A tyrosine on one of the target's helices is the landmark of this binding site, offering a flat ring to lean against and a hydroxyl for hydrogen bonding. The target is an ATP-cone domain-containing protein from Candidatus Saccharibacteria, possibly just one domain of it, and the binder is a nanobody. Every structure and binding outcome here is predicted by computer, and none is measured.

Target sequence: MVDTMLVKRGGGLEAYDPAKLRSSLAAACKSVRAPEGEAETSAALAVARVERWLMGRPEVTTADIRRKAAEALVVYNPEAAYIYQQHKNIS

Starting nanobody: DVQLQESGGGLVQAGGSLRLSCAASGSALSFDVFGWWRQAPGKEREFVARILAGRYPSLADSVKGRFTISIDSAENTLALQMNRLKPEDTAVYYCFADLDGLYWGQGTQVTVSS

Co-folded model of the target and the binder:
């Protein structure tokens, strides 16, 4: 379990939620037509990479975690990573 | 330490075929990703194909229908079958793996003449 807090743009805090991140990454994969099993696998693996980066970090910005998540997703689904970075088709 | 060794590159006429191989030396391996990227002169390295978790092949749109990727789990080797090659496929092809870290091969040249 990672106990990191996210510092939001306005300065508020939010607990890191791995399920929320995983859902966002899986949605990016599905938006580029990855089948559900592949999308869930890619998202799970990318979350694991993000959590390695989060270890020992009590706080990160929401911008930092989104950037690290996009970087992690490149390894598993480059097209989805591009979409996730752009924020245009993830809702 | 894991090392990736590419083979199978060369010169081929447009419309021809090549088969690239990448052997992973080292520990017996469970790959999170095993795949291919390529870099043409003066361009950034671009994604070609990968197998996710040994189960899910995916290819770049520019090569779908012409290239096929496969893995031999018994020998820890990755293959890229390249058919109907075009001059724009000319590039150095790099094997890539995600295991306990990120690994790149040295590259193998593929040249497609018109």
């Amino acid at each position: 379990m990672v106990d990191t807090m996210l510092v939001k743009r306005g300065g508020g805090l939010e607990a890191y939620d791995p399920a929320k991140l995983r859902s966002s990454l899986a949605a990016a994969c599905k938006s580029v037509r990855a089948p559900e099993g592949e999308a869930e696998t890619s998202a799970a693996l990318a979350v694991a990479r993000v959590e390695r980066w989060l270890m020992g970090r009590p706080e990160v910005t929401t911008a930092d975690i989104r950037r690290k998540a996009a970087e992690a997703l490149v390894v598993y689904n480059p097209e989805a990573a591009y979409i996730y970075q752009q924020h245009k088709n993830i809702s | 330490d894991v090392q990736l060794q590419e083979s199978g590159g060369g010169l081929v006429q447009a419309g021809g075929s090549l088969r690239l191989s990448c052997a992973a030396s080292g520990s017996a391996l469970s790959f999170d990703v095993f795949g291919w990227w390529r870099q043409a002169p003066g361009k950034e390295r671009e994604f070609v194909a990968r197998i996710l978790a040994g189960r899910y092949p995916s290819l770049a749109d520019s090569v779908k229908g012409r290239f096929t990727i496969s893995i031999d789990s018994a020998e820890n080797t990755l293959a890229l079958q390249m058919n109907r090659l075009k001059p724009e496929d000319t590039a150095v092809y790099y094997c890539f793996a995600d295991l306990d870290g990120l690994y790149w091969g040295q590259g193998t040249q593929v040249t497609v003449s018109s």

Numbering runs sequentially along each chain, with no antibody scheme. The tyrosine is the target's Y76, on a largely helical surface that also carries the acidic E38 and the basic R49. Each trial mutates the current lead, the best design so far.

## Trial 1: Y56W

Versus the starting design, Y56W is predicted to bind much better. The nanobody's Y56, in CDR2, rests against the target's G37 and E38. Tryptophan keeps those contacts and also reaches T41. Glycine leaves the helix surface exposed, which probably suits a broad, flat ring. This variant becomes the current lead.

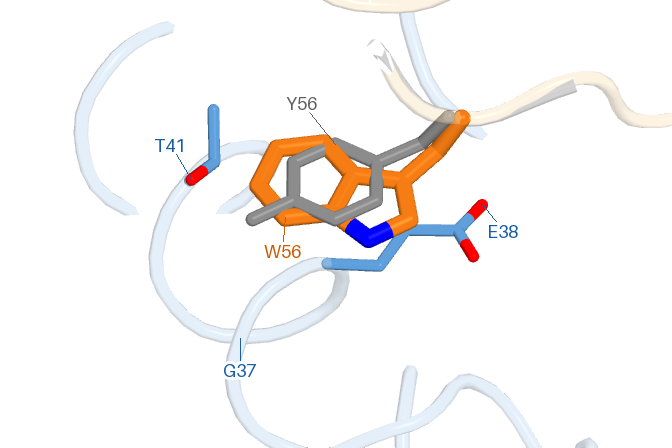
Y56W beside the target's G37, E38 and T41, with the old side chain in gray, the new one in orange and target residues in blue. Dashes in these pictures mark polar contacts in a single prediction; a bond that most other predictions lack is treated as absent in the text.

## Trial 2: D32N

Under D32N, the modelled interface becomes stronger. This CDR1 residue lies against the target's L45 both before and after, so the contacts do not explain the gain. A neutral amide may be easier than a charge to place beside leucine, though that is only a guess. The mutation is carried forward.

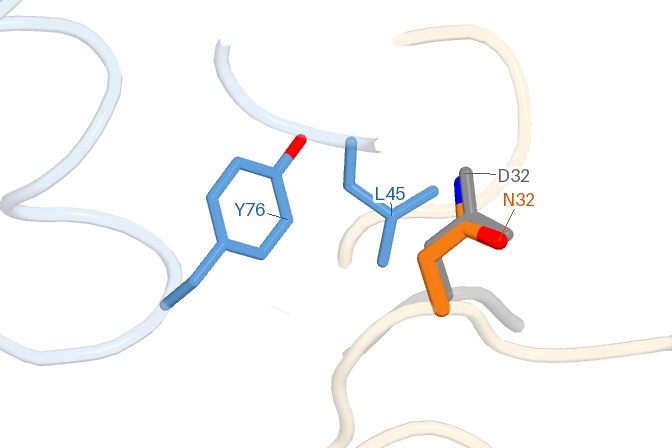
D32N with the target's L45 and Y76.

## Trial 3: D98T

Model output for D98T shows severely impaired binding. In CDR3, D98 forms a salt bridge with the target's R49, hydrogen bonds to Y76 and sits against V75 and Y76. Threonine has no charge to offer the arginine, a likely reason the variant cannot be placed reliably on the target. D98 stays.

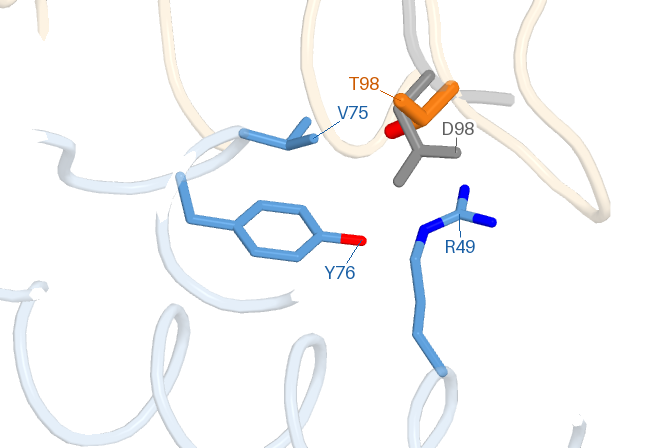
D98T with the target's R49, V75 and Y76.

## Trial 4: L52R

The computed verdict on L52R is greatly reduced binding. The CDR2 leucine nestles among the target's E38, T41, S42 and Y76. Arginine could in principle pair with E38, yet no dependable complex emerges. A long, charged side chain probably fits poorly in this snug space, and the lead keeps L52.

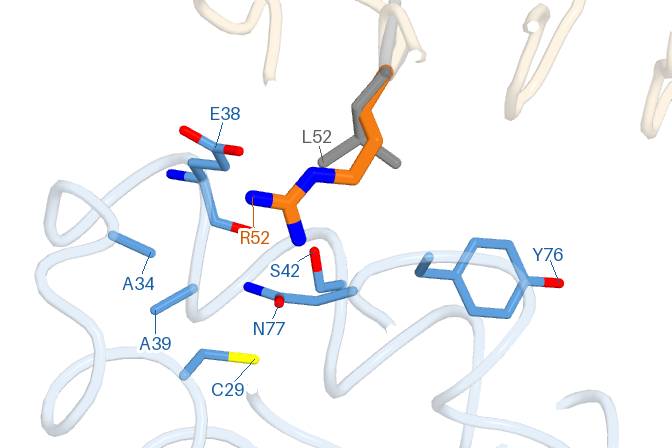
The L52R variant laid onto the earlier design's pose, near target residues including E38, S42 and Y76.

## Trial 5: W56F

Versus the current lead, W56F is expected to bind worse. Phenylalanine still covers the target's G37 and E38 but falls short of T41, just as tyrosine does. Being aromatic appears to be only part of the job, with tryptophan's extra reach supplying the rest. W56 stays.

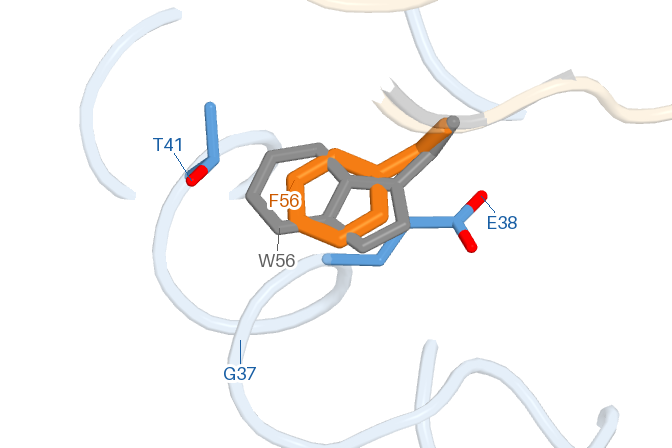
W56F with the target's G37, E38 and T41.

## Trial 6: W56S

Under W56S, the predicted interface becomes far weaker. Serine is too small to replace a ring spanning the target's G37, E38 and T41, and the model finds no convincing binding arrangement. Tryptophan remains, and the series suggests that the surface this position covers matters a great deal.

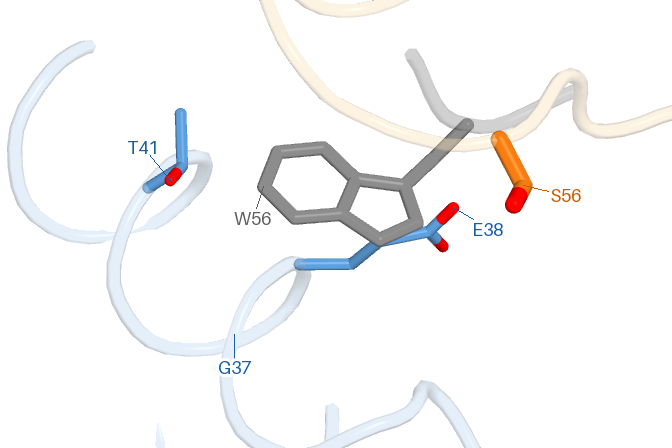
W56S with the target's G37, E38 and T41.

## Trial 7: A28V/W56F

Model output for A28V/W56F points to impaired binding. Position 28, in CDR1, has no consistent contact with the target as either alanine or valine. F56 again misses the target's T41, and the nanobody's L52 also loses touch with E38. The result resembles W56F alone, with no sign that valine compensates, and neither mutation is kept.

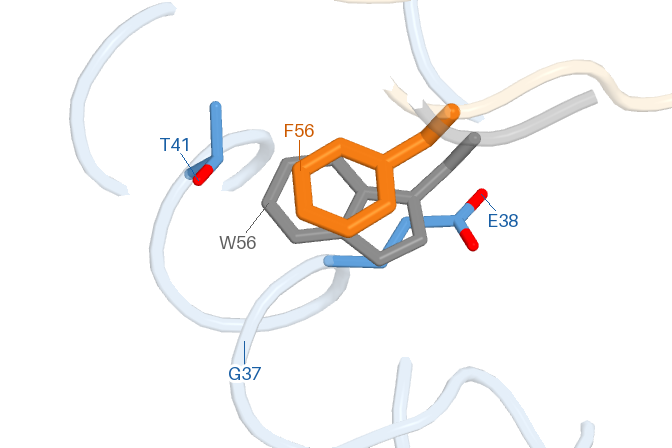
The W56F mutation of A28V/W56F, with the target's G37, E38 and T41.

## Trial 8: D98M

The predicted verdict on D98M is sharply reduced binding. Methionine lies against the target's R49 and V75, but the salt bridge and the hydrogen bond to Y76 are gone. The nanobody's L102 also loses contact with R49. Nonpolar contact seems a poor substitute for aspartate's polar interactions, so D98 stays.

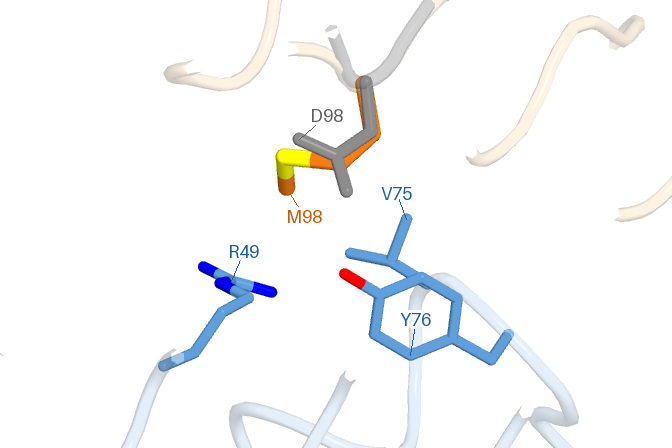
D98M with the target's R49, V75 and Y76.

## Trial 9: D98T/L102F

Versus the current lead, D98T/L102F is predicted to bind much worse. T98 only grazes the target's V75 and Y76, with no salt bridge or hydrogen bond. Further along CDR3, F102 meets R49 and V75, as leucine does. D98T alone causes a large predicted loss, so this pair says little about phenylalanine except that it brings no rescue. Both mutations are dropped.

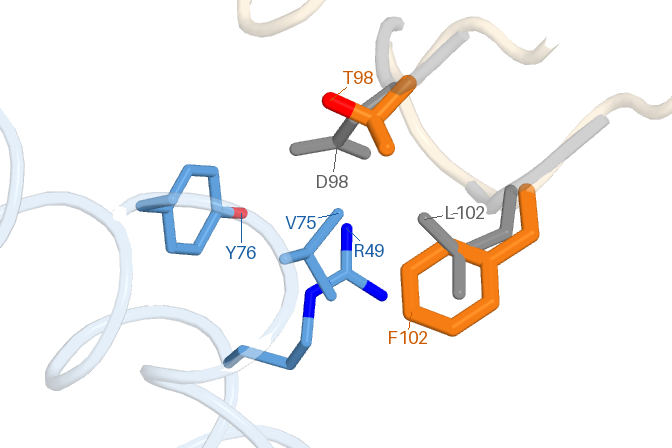
D98T/L102F with the target's R49, V75 and Y76.

## Trial 10: R50Y

Under R50Y, the computed interface becomes much weaker. In CDR2, R50 ties two parts of the target together, through a salt bridge to E38 and a hydrogen bond to the backbone of Y76. Tyrosine lacks arginine's charge and flexible reach, which may be why the variant settles into no trustworthy position. R50 is retained.

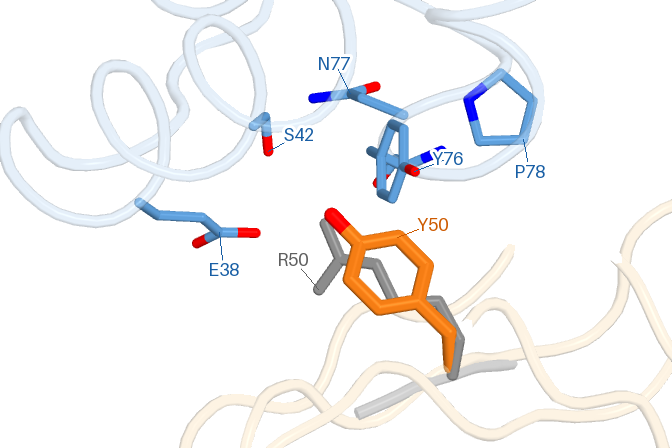
The R50Y variant laid onto the earlier design's pose, near target residues including E38, Y76 and P78.

## Trial 11: L102P

Model output for L102P indicates heavily impaired binding. Leucine rests against the target's R49 and V75, while proline holds no lasting contact. The effects spread: the framework's W37 loses the target's V74, and D98 no longer sits snugly against Y76. Proline's constrained backbone may reshape CDR3, compounding the loss of the leucine side chain. The lead keeps L102.

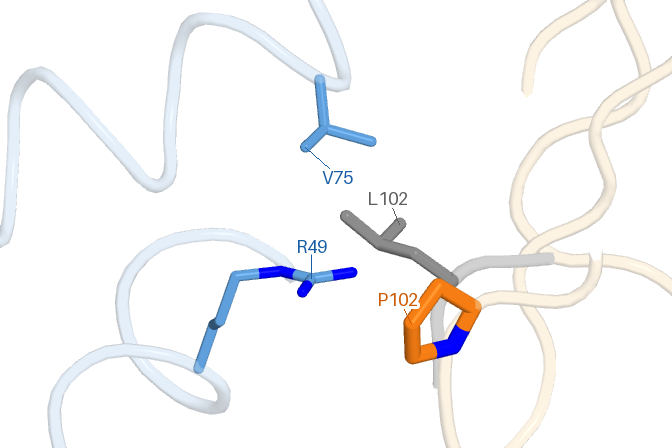
L102P with the target's R49 and V75.

## Trial 12: S58N

The modelled verdict on S58N is essentially unchanged binding. This CDR2 serine just brushes the target's E38, and asparagine brushes both E38 and N77. Meanwhile, the nanobody's L102 loses contact with R49. Trading one small, neutral side chain for another seems to add no firm interaction, and the lead is unchanged.

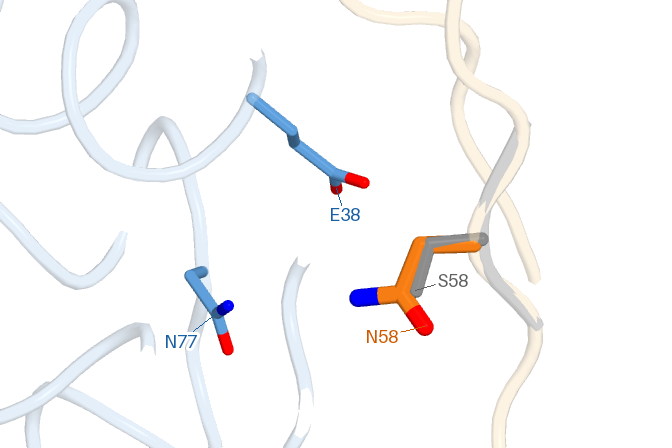
S58N with the target's E38 and N77.

## Trial 13: D100G

Versus the current lead, D100G is expected to bind better. The CDR3 aspartate has no stable contact with the target, while glycine makes glancing contact with R49 and R52. An acid might look like the natural partner for these arginines, but this one does not engage them. Glycine may let the loop's backbone approach more closely. D100G joins the lead.

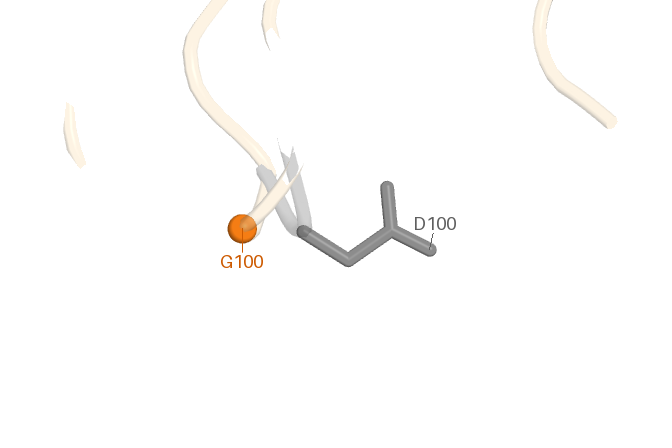
D100G, with no target residue close enough to be drawn.

## Trial 14: S58R/G101D

Under S58R/G101D, the predicted interface becomes stronger. Where serine only skims the target's E38, R58 forms a salt bridge with it and lies against A34 in a nearby loop. Position 101, in CDR3, makes no persistent target contact before or after. The contacts point toward arginine, but neither mutation is tested alone, so the gain belongs to the pair. Both are carried forward.

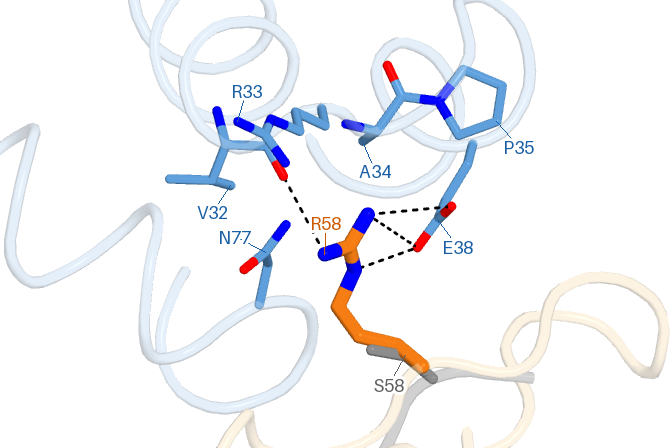
The S58R mutation of S58R/G101D, near target residues including A34, E38 and N77.

## Trial 15: L52Q

Model output for L52Q shows greatly impaired binding. Glutamine hydrogen bonds to the target's S42 and to the backbone of E38, and stays against T41 and S42, but it loses leucine's contact with Y76. Together with L52R, this suggests that a nonpolar fit is worth more here than added polar groups. L52 stays.

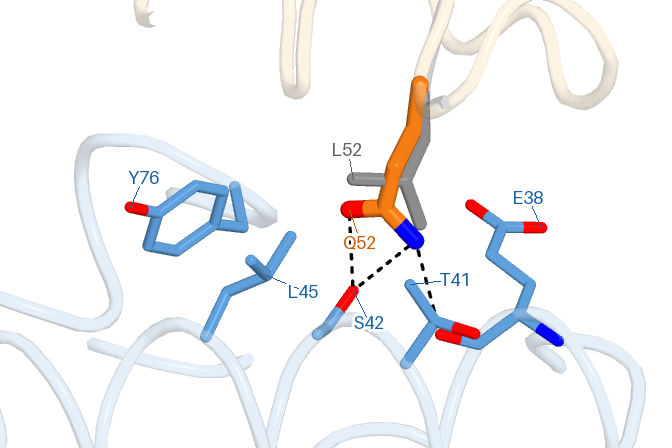
L52Q with the target's E38, T41, S42, L45 and Y76.

## Trial 16: N32D

The computed verdict on N32D is roughly unchanged binding. Either residue lies against the target's L45, and with aspartate the nanobody's V33 gains contact with V75. Reversing trial 2 thus has no clear cost in this later design, so any advantage of asparagine is uncertain or depends on the surrounding sequence. The lead keeps N32.

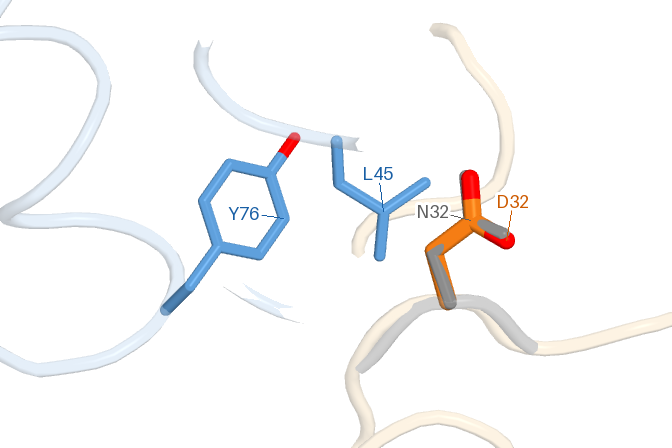
N32D with the target's L45 and Y76.

## What this target wants

The best design overall carries D32N/Y56W/S58R/D100G/G101D. It is predicted to bind far better than the starting nanobody, with a confidently modelled interface.

Final nanobody: DVQLQESGGGLVQAGGSLRLSCAASGSALSFNVFGWWRQAPGKEREFVARILAGRWPRLADSVKGRFTISIDSAENTLALQMNRLKPEDTAVYYCFADLGDLYWGQGTQVTVSS

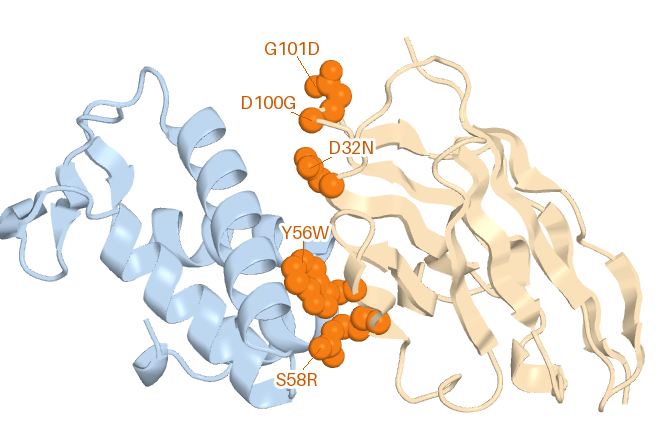
The whole final complex, with the target in pale blue, the nanobody in pale orange and side chains that differ from the start as orange spheres.

The predictions favor complementary charges on either side of the target's Y76. The nanobody's R50 pairs with E38 and D98 pairs with R49, and each also hydrogen bonds to Y76. Arginine at 58 offers E38 another partner, although its benefit is seen only alongside G101D.

Around these anchors, the models favor close nonpolar contact: tryptophan at 56 across the target's G37, E38 and T41, leucine at 52 against Y76, and leucine at 102 against R49 and V75. Glycine suits position 100, where its backbone hydrogen bonds to R49 in the final model. Position 32 accepts asparagine or aspartate. The nanobody's V33, W37, F47 and F96 line the target's stretch from V74 to P78, and its D61 sits near the like-charged E79, but all of these remain untested.

The predictions argue against removing the charge at 50 or 98, shrinking the ring at 56 or placing proline at 102. They also disfavor a polar or charged side chain at 52, even one that makes new hydrogen bonds.